# Questions at an acidic loop: designing a minibinder residue by residue

The only cysteine in this target sits in a loop with a glutamate on either side and an aspartate just beyond. Next to that acidic loop run strands carrying small, greasy and polar residues. What does a binder need in order to sit well here?

The target is an allene oxide cyclase barrel-like domain-containing protein from the Terrabacteria group, and the sequence shown may be one domain of it. The binder is a 63-residue minibinder. Every structure and every verdict below is computed; nothing was measured in a laboratory.

Target sequence: MPSAVENPERQRSGQSTVVVVDYDRRVVSPADDSGISLVSTVLTEEFTGSLAGNGVADHVRVVRRDGTDTFTGIERFDGALDGRPGSFVLTAQGYTTARGVVHGRWEVVPGSATGELVGLRGHGVFTFIPECEDAGNAAANDVAERGAAADTLTYWYEAVD

Starting binder: MSEKIKELFKASRELFRELNEVKANGGDPAKLEDIKRRYDELYAAAGDNERAKAFIAILRSAV

Predicted structure:
Amino acid sequence: MPSAVENPERQRSGQSTVVVVDYDRRVVSPADDSGISLVSTVLTEEFTGSLAGNGVADHVRVVRRDGTDTFTGIERFDGALDGRPGSFVLTAQGYTTARGVVHGRWEVVPGSATGELVGLRGHGVFTFIPECEDAGNAAANDVAERGAAADTLTYWYEAVD
Amino acid sequence: MSEKIKELFKASRELFRELNEVKANGGDPAKLEDIKRRYDELYAAAGDNERAKAFIAILRSAV
């Protein structure tokens, strides 16, 4: 069967709001002479909108001296997508600006979906605005702090062999 | 960041908690309209602070 990319009328669009409701930040490796530290952040998230439910994520970050970073992550979502209940796993990547704004993208791990979401494929992009306000404390880049994201997504369903 | 802006972020997050409670209890349209109005007030109170406006707009979009 042709994929939704080859036949765009099968693609669906959605919008979600994501709120970080809890987090646990761990320094994996403190900064050396390069000024770079490695940080892991486990996040608990609440989704409202096209995705409605909860997520648990782990993001690993390369944090620079000026507080900017790049990251990759994994997340399991459990809830519903446009009213279809189920769960799935996604991978994410992105970066954090000096003011703590996060820009990222994610994609569904093929084969990870359960329930009514079996066969789910898709990807999204997000912008996360942290509640942390102080530009003078830009070096305190705590991506795990509370905040919210606007997420837009494109998804489709594949036949499962 | 001014104390006023810190209070706006906090108020916006607390209002989002109310939104989730309203949705969990059936999504009363009158309560949802009140929450929209209160987000519009918070947005206006943010003035020219673009980050606070963006944060408030994100939360408001869930209503």
């Amino acid at each position: 069967m042709p994929s939704a990319v080859e036949n765009p009328e099968r693609q669906r669009s959605g919008q979600s709001t994501v709120v970080v409701v809890d987090y646990d930040r761990r320094v994996v490796s403190p900064a050396d002479d390069s000024g770079i530290s490695l940080v892991s952040t486990v996040l608990t998230e609440e989704f409202t909108g096209s995705l409605a439910g909860n997520g648990v994520a782990d993001h690993v970050r390369v944090v620079r001296r000026d507080g900017t970073d790049t990251f990759t992550g994994i997340e399991r979502f459990d809830g519903a997508l446009d009213g279809r209940p189920g769960s799935f796993v996604l991978t994410a990547q992105g970066y954090t600006t000096a003011r703590g704004v996060v820009h990222g993208r994610w994609e569904v791990v093929p084969g990870s979906a359960t329930g009514e979401l079996v066969g789910l494929r898709g990807h999204g992009v997000f912008t996360f605005i942290p509640e942390c306000e102080d530009a003078g404390n830009a070096a305190a880049n705590d991506v795990a702090e509370r905040g919210a994201a606007a997420d837009t997504l494109t998804y489709w369903y594949e036949a499962v062999d | 960041m001014s104390e006023k802006i810190k209070e706006l972020f906090k108020a916006s997050r607390e209002l989002f908690r109310e939104l989730n409670e309203v949705k969990a209890n059936g999504g009363d349209p009158a309560k949802l309209e009140d929450i929209k109005r209160r987000y519009d007030e918070l947005y206006a109170a943010a003035g020219d602070n673009e980050r606070a406006k963006a944060f408030i707009a994100i939360l408001r979009s869930a209503v």

The starting binder meets the target through helices 1 and 3. It is the first incumbent, and each round changes the incumbent of the moment. A mutation is carried forward only if the predicted result improves.

## Round 1: R51E

Would R51E disrupt binding to the target?

Prediction: Yes, binding is disrupted, and the incumbent stays. On helix 3, the binder's R51 packs against the target's I129, C132 and E133, and its side chain hydrogen-bonds to the backbone of P130. E51 instead forms a salt bridge with the target's R99 and touches V101, while the whole pose shifts. A likely reason is that a negative charge suits this acidic neighbourhood poorly.

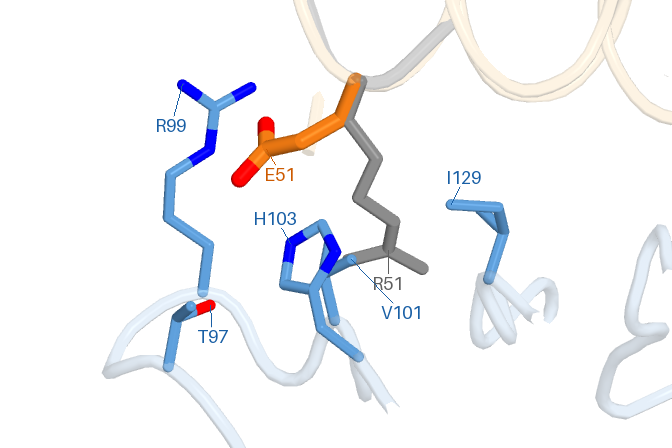
Close-up of R51E, the old binder laid onto the new pose, with the old side chain gray, the new one orange and target residues T97, R99, V101, H103 and I129 blue. Each close-up shows one of several predicted models, with close polar atoms joined by dashes; the text follows the consensus of the predictions, so the two can differ.

## Round 2: F55P

Determine whether binding rises after F55P.

Prediction: No, it falls a long way, so the incumbent is kept. F55, on the binder's helix 3, lies against the target's I129, E131, G147 and A148. With P55 the model no longer settles on a trustworthy placement. Proline tends to break helices and also lacks the aromatic ring, which probably explains the loss.

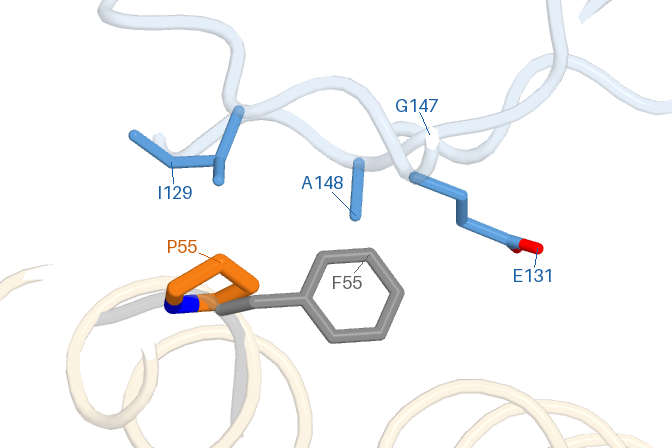
Close-up of F55P, laid onto the earlier design's pose, with target residues I129, E131, G147 and A148.

## Round 3: L59F and S61P

Is the pair L59F and S61P harmful or helpful?

Prediction: Harmful, apparently, and severely so; the incumbent survives. Both positions are on the binder's helix 3. L59 packs against the target's A148, while S61 only grazes T17. Neither replacement can be placed with confidence. A proline within a helix is a plausible culprit, but the two mutations came together and cannot be separated.

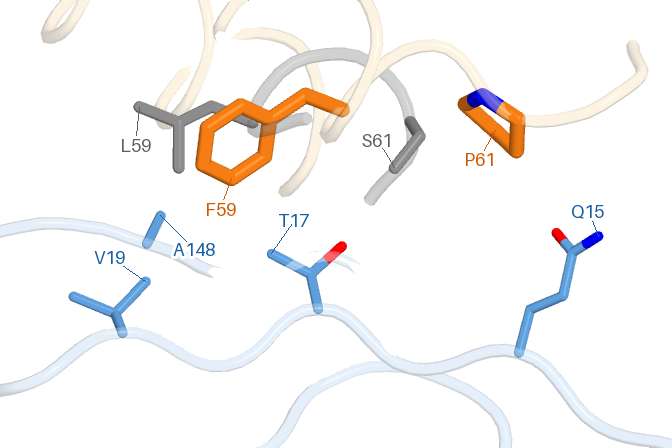
Close-up of L59F and S61P with target residues Q15, T17, V19 and A148.

## Round 4: R13M, R51I, I58F and A62I

True or false: R13M, R51I, I58F and A62I together strengthen binding to the target.

Prediction: False; binding gets much weaker, and the incumbent remains. On helix 1, R13 forms a salt bridge with the target's E131, though it also sits near the like-charged R146. On helix 3, R51 grips the acidic loop, I58 packs on I129 and A148 to A150, and A62 touches T48. The modelled complex loses its definition. Removing two positive charges beside acidic residues may contribute, but no single mutation can be blamed.

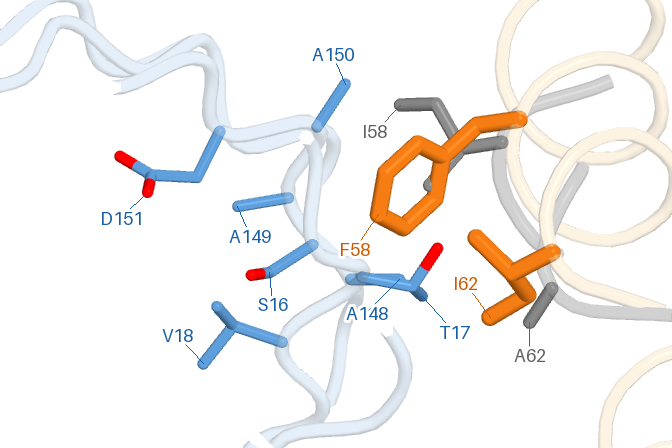
Close-up of I58F and A62I, laid onto the earlier design's pose, with target residues S16, T17, V18, A148, A149, A150 and D151.

## Round 5: N20R

Does N20R confer improved recognition of the target?

Prediction: Yes, recognition improves, and N20R joins the incumbent. N20, on the binder's helix 1, makes one hydrogen bond to the target's E46. R20 packs on E46, forms a salt bridge with it, and hydrogen-bonds to T48 and the backbone of F47. The likely gain is a positive charge placed opposite a negative one.

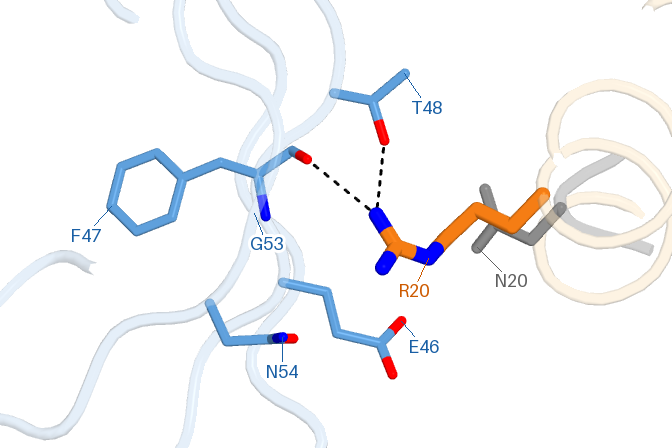
Close-up of N20R with target residues E46, F47, T48, G53 and N54.

## Round 6: Y39F, A44E, A54E and I58S

Would Y39F, A44E, A54E and I58S make the binder better?

Prediction: Probably not; it looks worse, and the incumbent holds. Positions 39 and 44, on helix 2, have no steady target contact before or after. On helix 3, A54 goes from packing on the target's I129 to brushing it as E54, and S58 keeps only faint touches on T17 and A148. A new salt bridge between the binder's R17 and the target's E46 does not rescue the set. Small, polar serine probably fills the greasy patch less well than isoleucine, though the mutations were not tested apart.

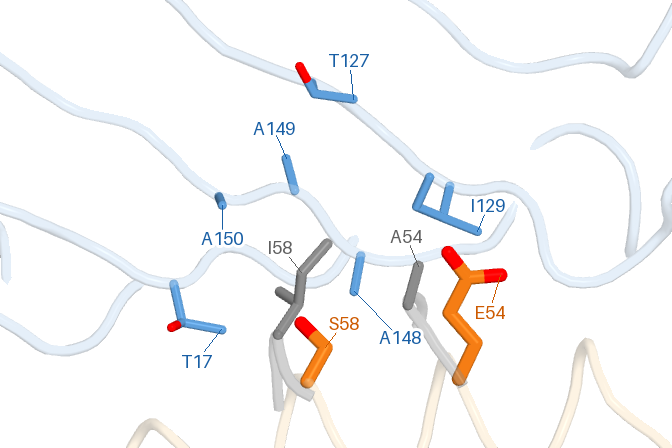
Close-up of I58S and A54E with target residues T17, T127, I129, A148, A149 and A150.

## Round 7: R20K

Would R20K disrupt binding to the target?

Prediction: No, binding looks undisturbed. With nothing gained, the incumbent keeps R20. K20 still packs on the target's E46 and keeps the salt bridge, but gives up the hydrogen bonds to T48 and the F47 backbone. The retained positive charge probably accounts for the level result.

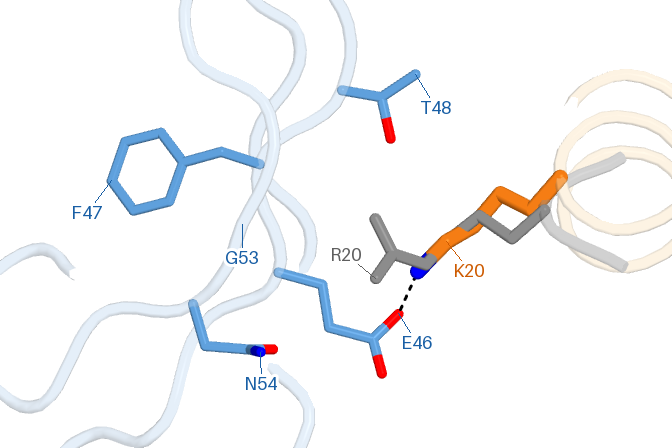
Close-up of R20K with target residues E46, F47, T48, G53 and N54.

## Round 8: F9Y, L19A, A54L and L59A

Determine whether binding rises after F9Y, L19A, A54L and L59A.

Prediction: No, it falls sharply, and the incumbent stands. On helix 1, F9 packs on the target's E131 and L19 has no steady contact. On helix 3, A54 packs on I129 and L59 on A148. After the change, none of these contacts can be assigned reliably. Trimming two leucines to alanine removes greasy bulk, a possible cause that this combination cannot prove.

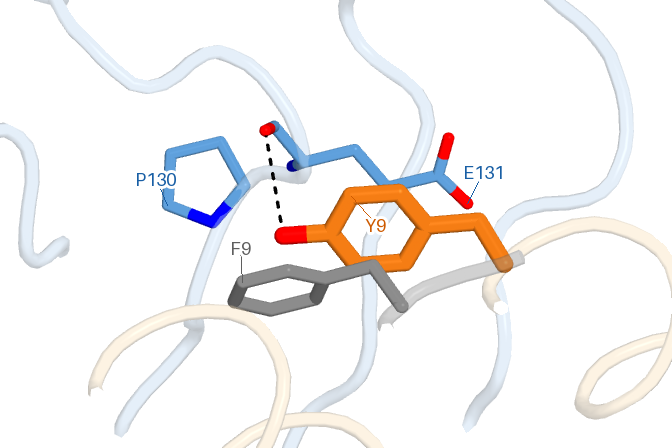
Close-up of F9Y with target residues P130 and E131.

## Round 9: F9Y and I58V

Is the pair F9Y and I58V harmful or helpful?

Prediction: Helpful, apparently, and both mutations enter the incumbent. Y9 packs on the target's E131 and C132 and hydrogen-bonds to the C132 backbone. V58 keeps its packing on A148, A149 and A150 but loses I129 and its own backbone's hydrogen bond to T17. Elsewhere, the binder's R17 gains a salt bridge with E46, while R51 loses one with E133. Tyrosine's added hydroxyl plausibly helps, though the pair shares the credit.

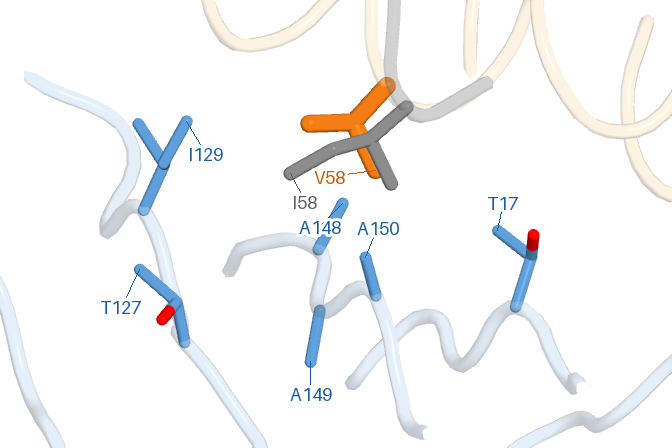
Close-up of I58V with target residues T17, T127, I129, A148, A149 and A150.

## Round 10: M1S, A54L, V58L and L59I

True or false: M1S, A54L, V58L and L59I together strengthen binding to the target.

Prediction: True, binding improves, and all four mutations are carried forward. Position 1 touches nothing steadily before or after, and position 54 still only skims the target's I129. L58 keeps the packing on A148, A149 and A150, and I59 keeps V19 and A148. The binder's R51 even loses its contact with I129. These contacts do not explain the gain, and no one mutation earns it.

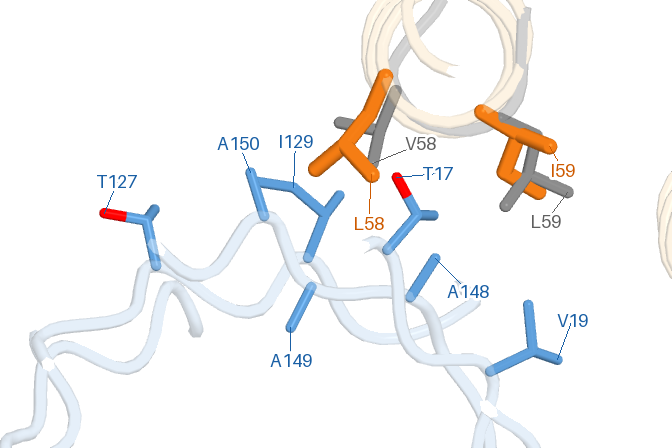
Close-up of V58L and L59I with target residues T17, V19, T127, I129, A148, A149 and A150.

## Round 11: R20K and R51F

Does the pair R20K and R51F confer improved recognition of the target?

Prediction: No, recognition worsens greatly, and the incumbent is retained. R20 now reaches the target's E46, N54 and the backbones of F47 and G53. R51 hydrogen-bonds to the backbones of R99 and P130 and packs on C132. Neither new side chain has a dependable position. R20K alone was neutral in an earlier incumbent, so the loss of charge at 51 is the likelier problem, but this pair does not settle it.

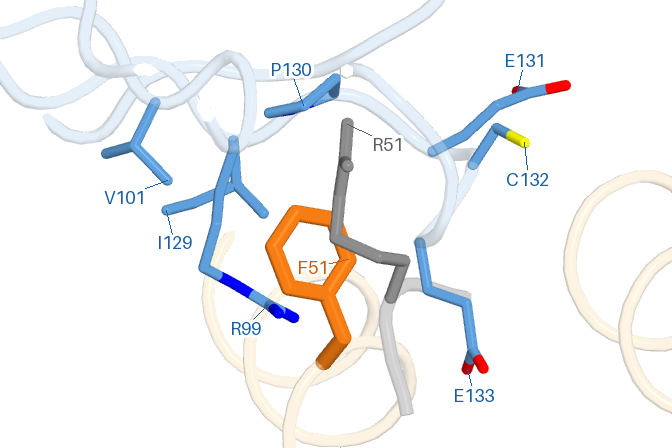
Close-up of R51F with target residues R99, V101, I129, P130, E131, C132 and E133.

## Round 12: R20M

Would R20M make the binder better?

Prediction: Probably not; it looks far worse, and R20 stays in the incumbent. M20 swaps the contacts with the target's E46, F47, G53 and N54 for packing on G49. The binder's Y9 also loses its hydrogen bond to the C132 backbone. Methionine is long but uncharged, so it cannot pair with E46, which probably matters most.

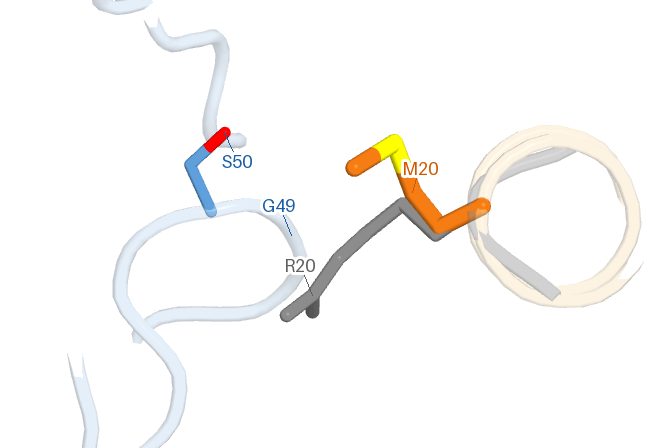
Close-up of R20M, the old binder laid onto the new pose, with target residues G49 and S50.

## Round 13: R17F and R20N

Would R17F and R20N disrupt binding to the target?

Prediction: Yes, binding is badly disrupted, and the incumbent is unchanged. Both arginines, on the binder's helix 1, form salt bridges with the target's E46. F17 packs on E46 and V21 instead, and N20 keeps just a hydrogen bond to E46. Losing both positive charges beside a glutamate is a reasonable explanation, with the shares unknown.

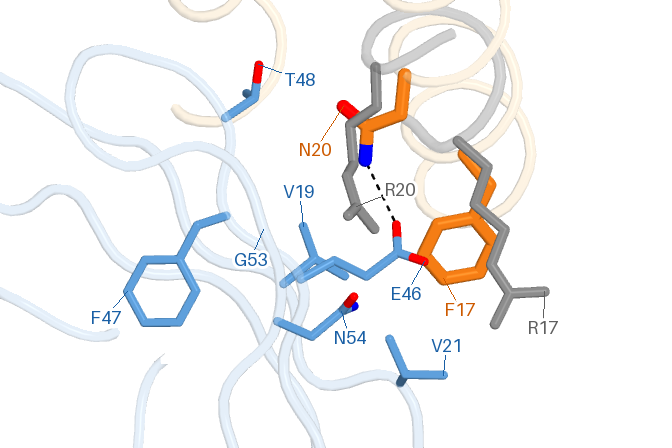
Close-up of R20N and R17F with target residues V19, V21, E46, F47, T48, G53 and N54.

## Round 14: L19I and N49R

Determine whether binding rises after L19I and N49R.

Prediction: No, it falls heavily, and the incumbent persists. L19, on helix 1, barely meets the target's T48. N49, in a binder loop, skirts C132, E133 and D134. The variant yields no reliable arrangement. Charge alone would have favoured arginine near those acids, so the contacts leave this result unexplained.

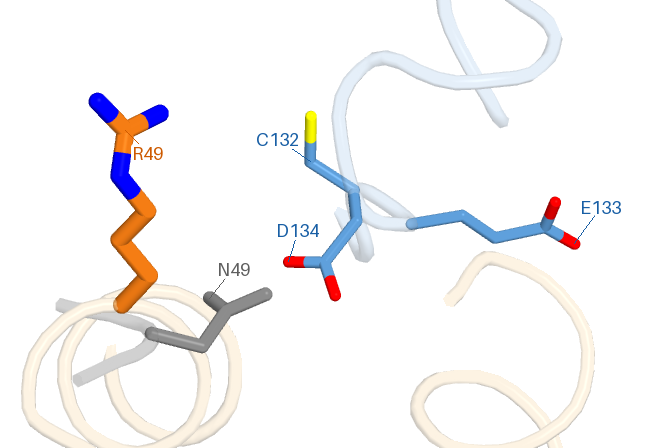
Close-up of N49R, laid onto the earlier design's pose, with target residues C132, E133 and D134.

## Round 15: S1H, S2Y, R13F and R51K

Is the set S1H, S2Y, R13F and R51K harmful or helpful?

Prediction: Harmful, apparently, by a large margin; the incumbent stays put. S1 has no steady contact, but S2 hydrogen-bonds to the target's E133. R13 pairs with E131 and packs on V19 and R146, while R51 holds the backbones of R99 and P130. The model cannot place the replacements convincingly. R13F removes a charge that faces E131, one possible cause among four mutations.

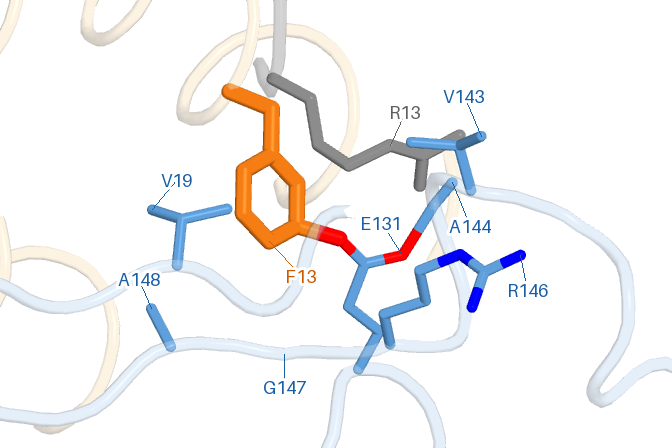
Close-up of R13F with target residues V19, E131, V143, A144, R146, G147 and A148.

## Round 16: R51F

True or false: R51F strengthens binding to the target.

Prediction: False; binding gets much weaker, and the incumbent keeps R51. Here the mutation stands alone. R51's hydrogen bonds to the backbones of the target's R99 and P130, and its packing on C132, give way to an uncertain pose. Phenylalanine's side chain can neither form those hydrogen bonds nor carry a positive charge, the probable reason.

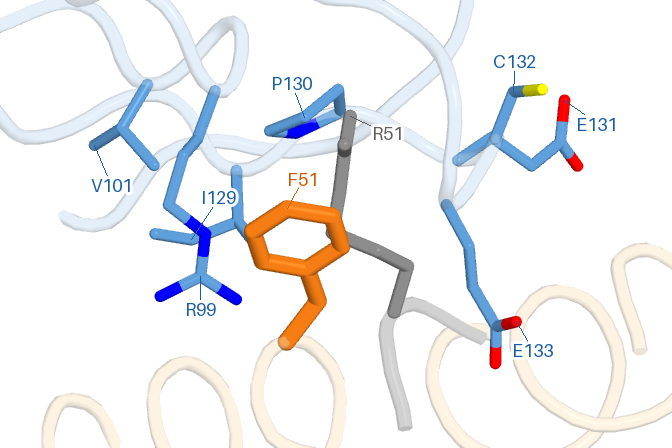
Close-up of R51F with target residues R99, V101, I129, P130, E131, C132 and E133.

## Round 17: R51Y and F55N

Does the pair R51Y and F55N confer improved recognition of the target?

Prediction: No, recognition worsens markedly, and the incumbent endures. R51 has the contacts described above, and F55 packs on the target's E131, G147 and A148. Neither Y51 nor N55 finds a credible position. Asparagine is smaller and polar where an aromatic ring had packed, which may add to the loss of R51's charge.

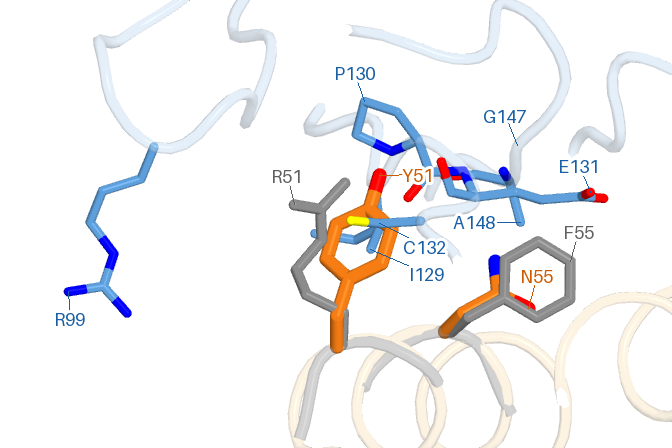
Close-up of R51Y and F55N, laid onto the earlier design's pose, with target residues R99, I129, P130, E131, C132, G147 and A148.

## Round 18: R13E and R20H

Would R13E and R20H make the binder better?

Prediction: Probably not; it looks far worse, and the incumbent is left as it was. R13 and R20, both on helix 1, form salt bridges with the target's E131 and E46 respectively. The changed complex has no pose to rely on. E13 would put a negative charge near E131, a likely source of repulsion, but R20H may contribute too.

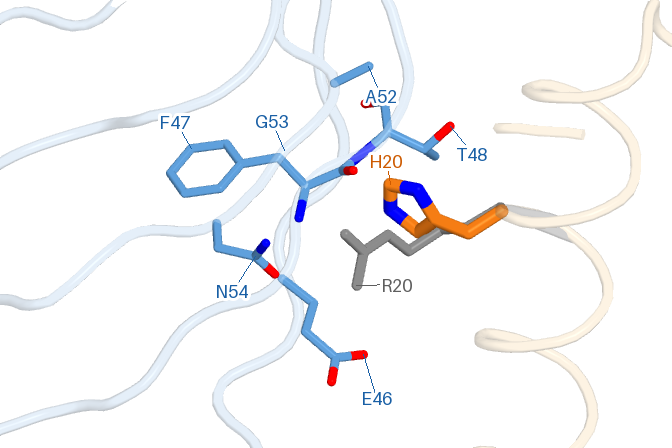
Close-up of R20H, laid onto the earlier design's pose, with target residues E46, F47, T48, A52, G53 and N54.

## Which design leads at the end?

The incumbent from round 10 finishes as the overall best, predicted to be far better than the starting binder. It carries M1S, F9Y, N20R, A54L, I58L and L59I.

Final binder: SSEKIKELYKASRELFRELREVKANGGDPAKLEDIKRRYDELYAAAGDNERAKLFIALIRSAV

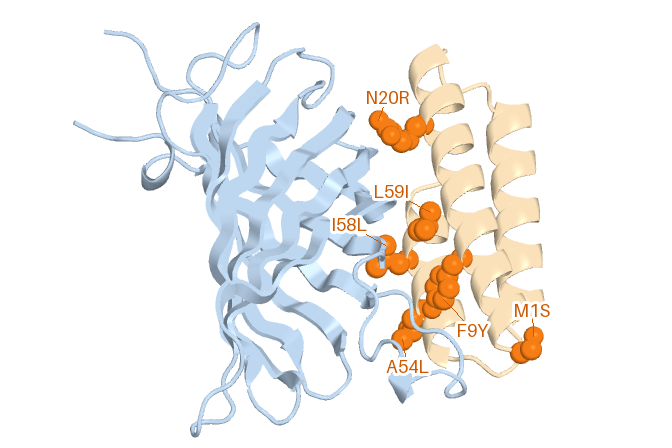
The whole final complex, target pale blue and binder pale orange, with the side chains that differ from the start as orange spheres.

## What does this target want from a binder?

The predictions favor positive charge facing the target's acidic residues. Position 20 is the clearest case: arginine improves on asparagine, lysine matches it in an earlier incumbent, and methionine alone is far worse. Arginines at 17 and 13 pair with E46 and E131. Their replacements all fail, but only alongside other mutations.

Position 51 favors arginine, which reaches the backbones of R99 and P130. Glutamate and phenylalanine each lose on their own; isoleucine, lysine and tyrosine appear only in losing combinations, so lysine remains an open question.

On helix 3, position 55 favors an aromatic ring against E131, G147 and A148. Proline there is far worse by itself. Positions 58 and 59 appear to want mid-sized aliphatic side chains against the alanine-rich strand: valine, leucine and isoleucine occur in improving sets, while serine or phenylalanine at 58, and alanine or phenylalanine at 59, occur only in losing ones. At position 9, tyrosine adds a polar contact with C132, though its benefit was never isolated.

What should be avoided, then? The predictions warn against proline at position 55, and against swapping the arginines at 20 or 51 for uncharged side chains. They also advise caution with mutations that merely look sensible, since N49R came in a failing pair despite its acidic surroundings.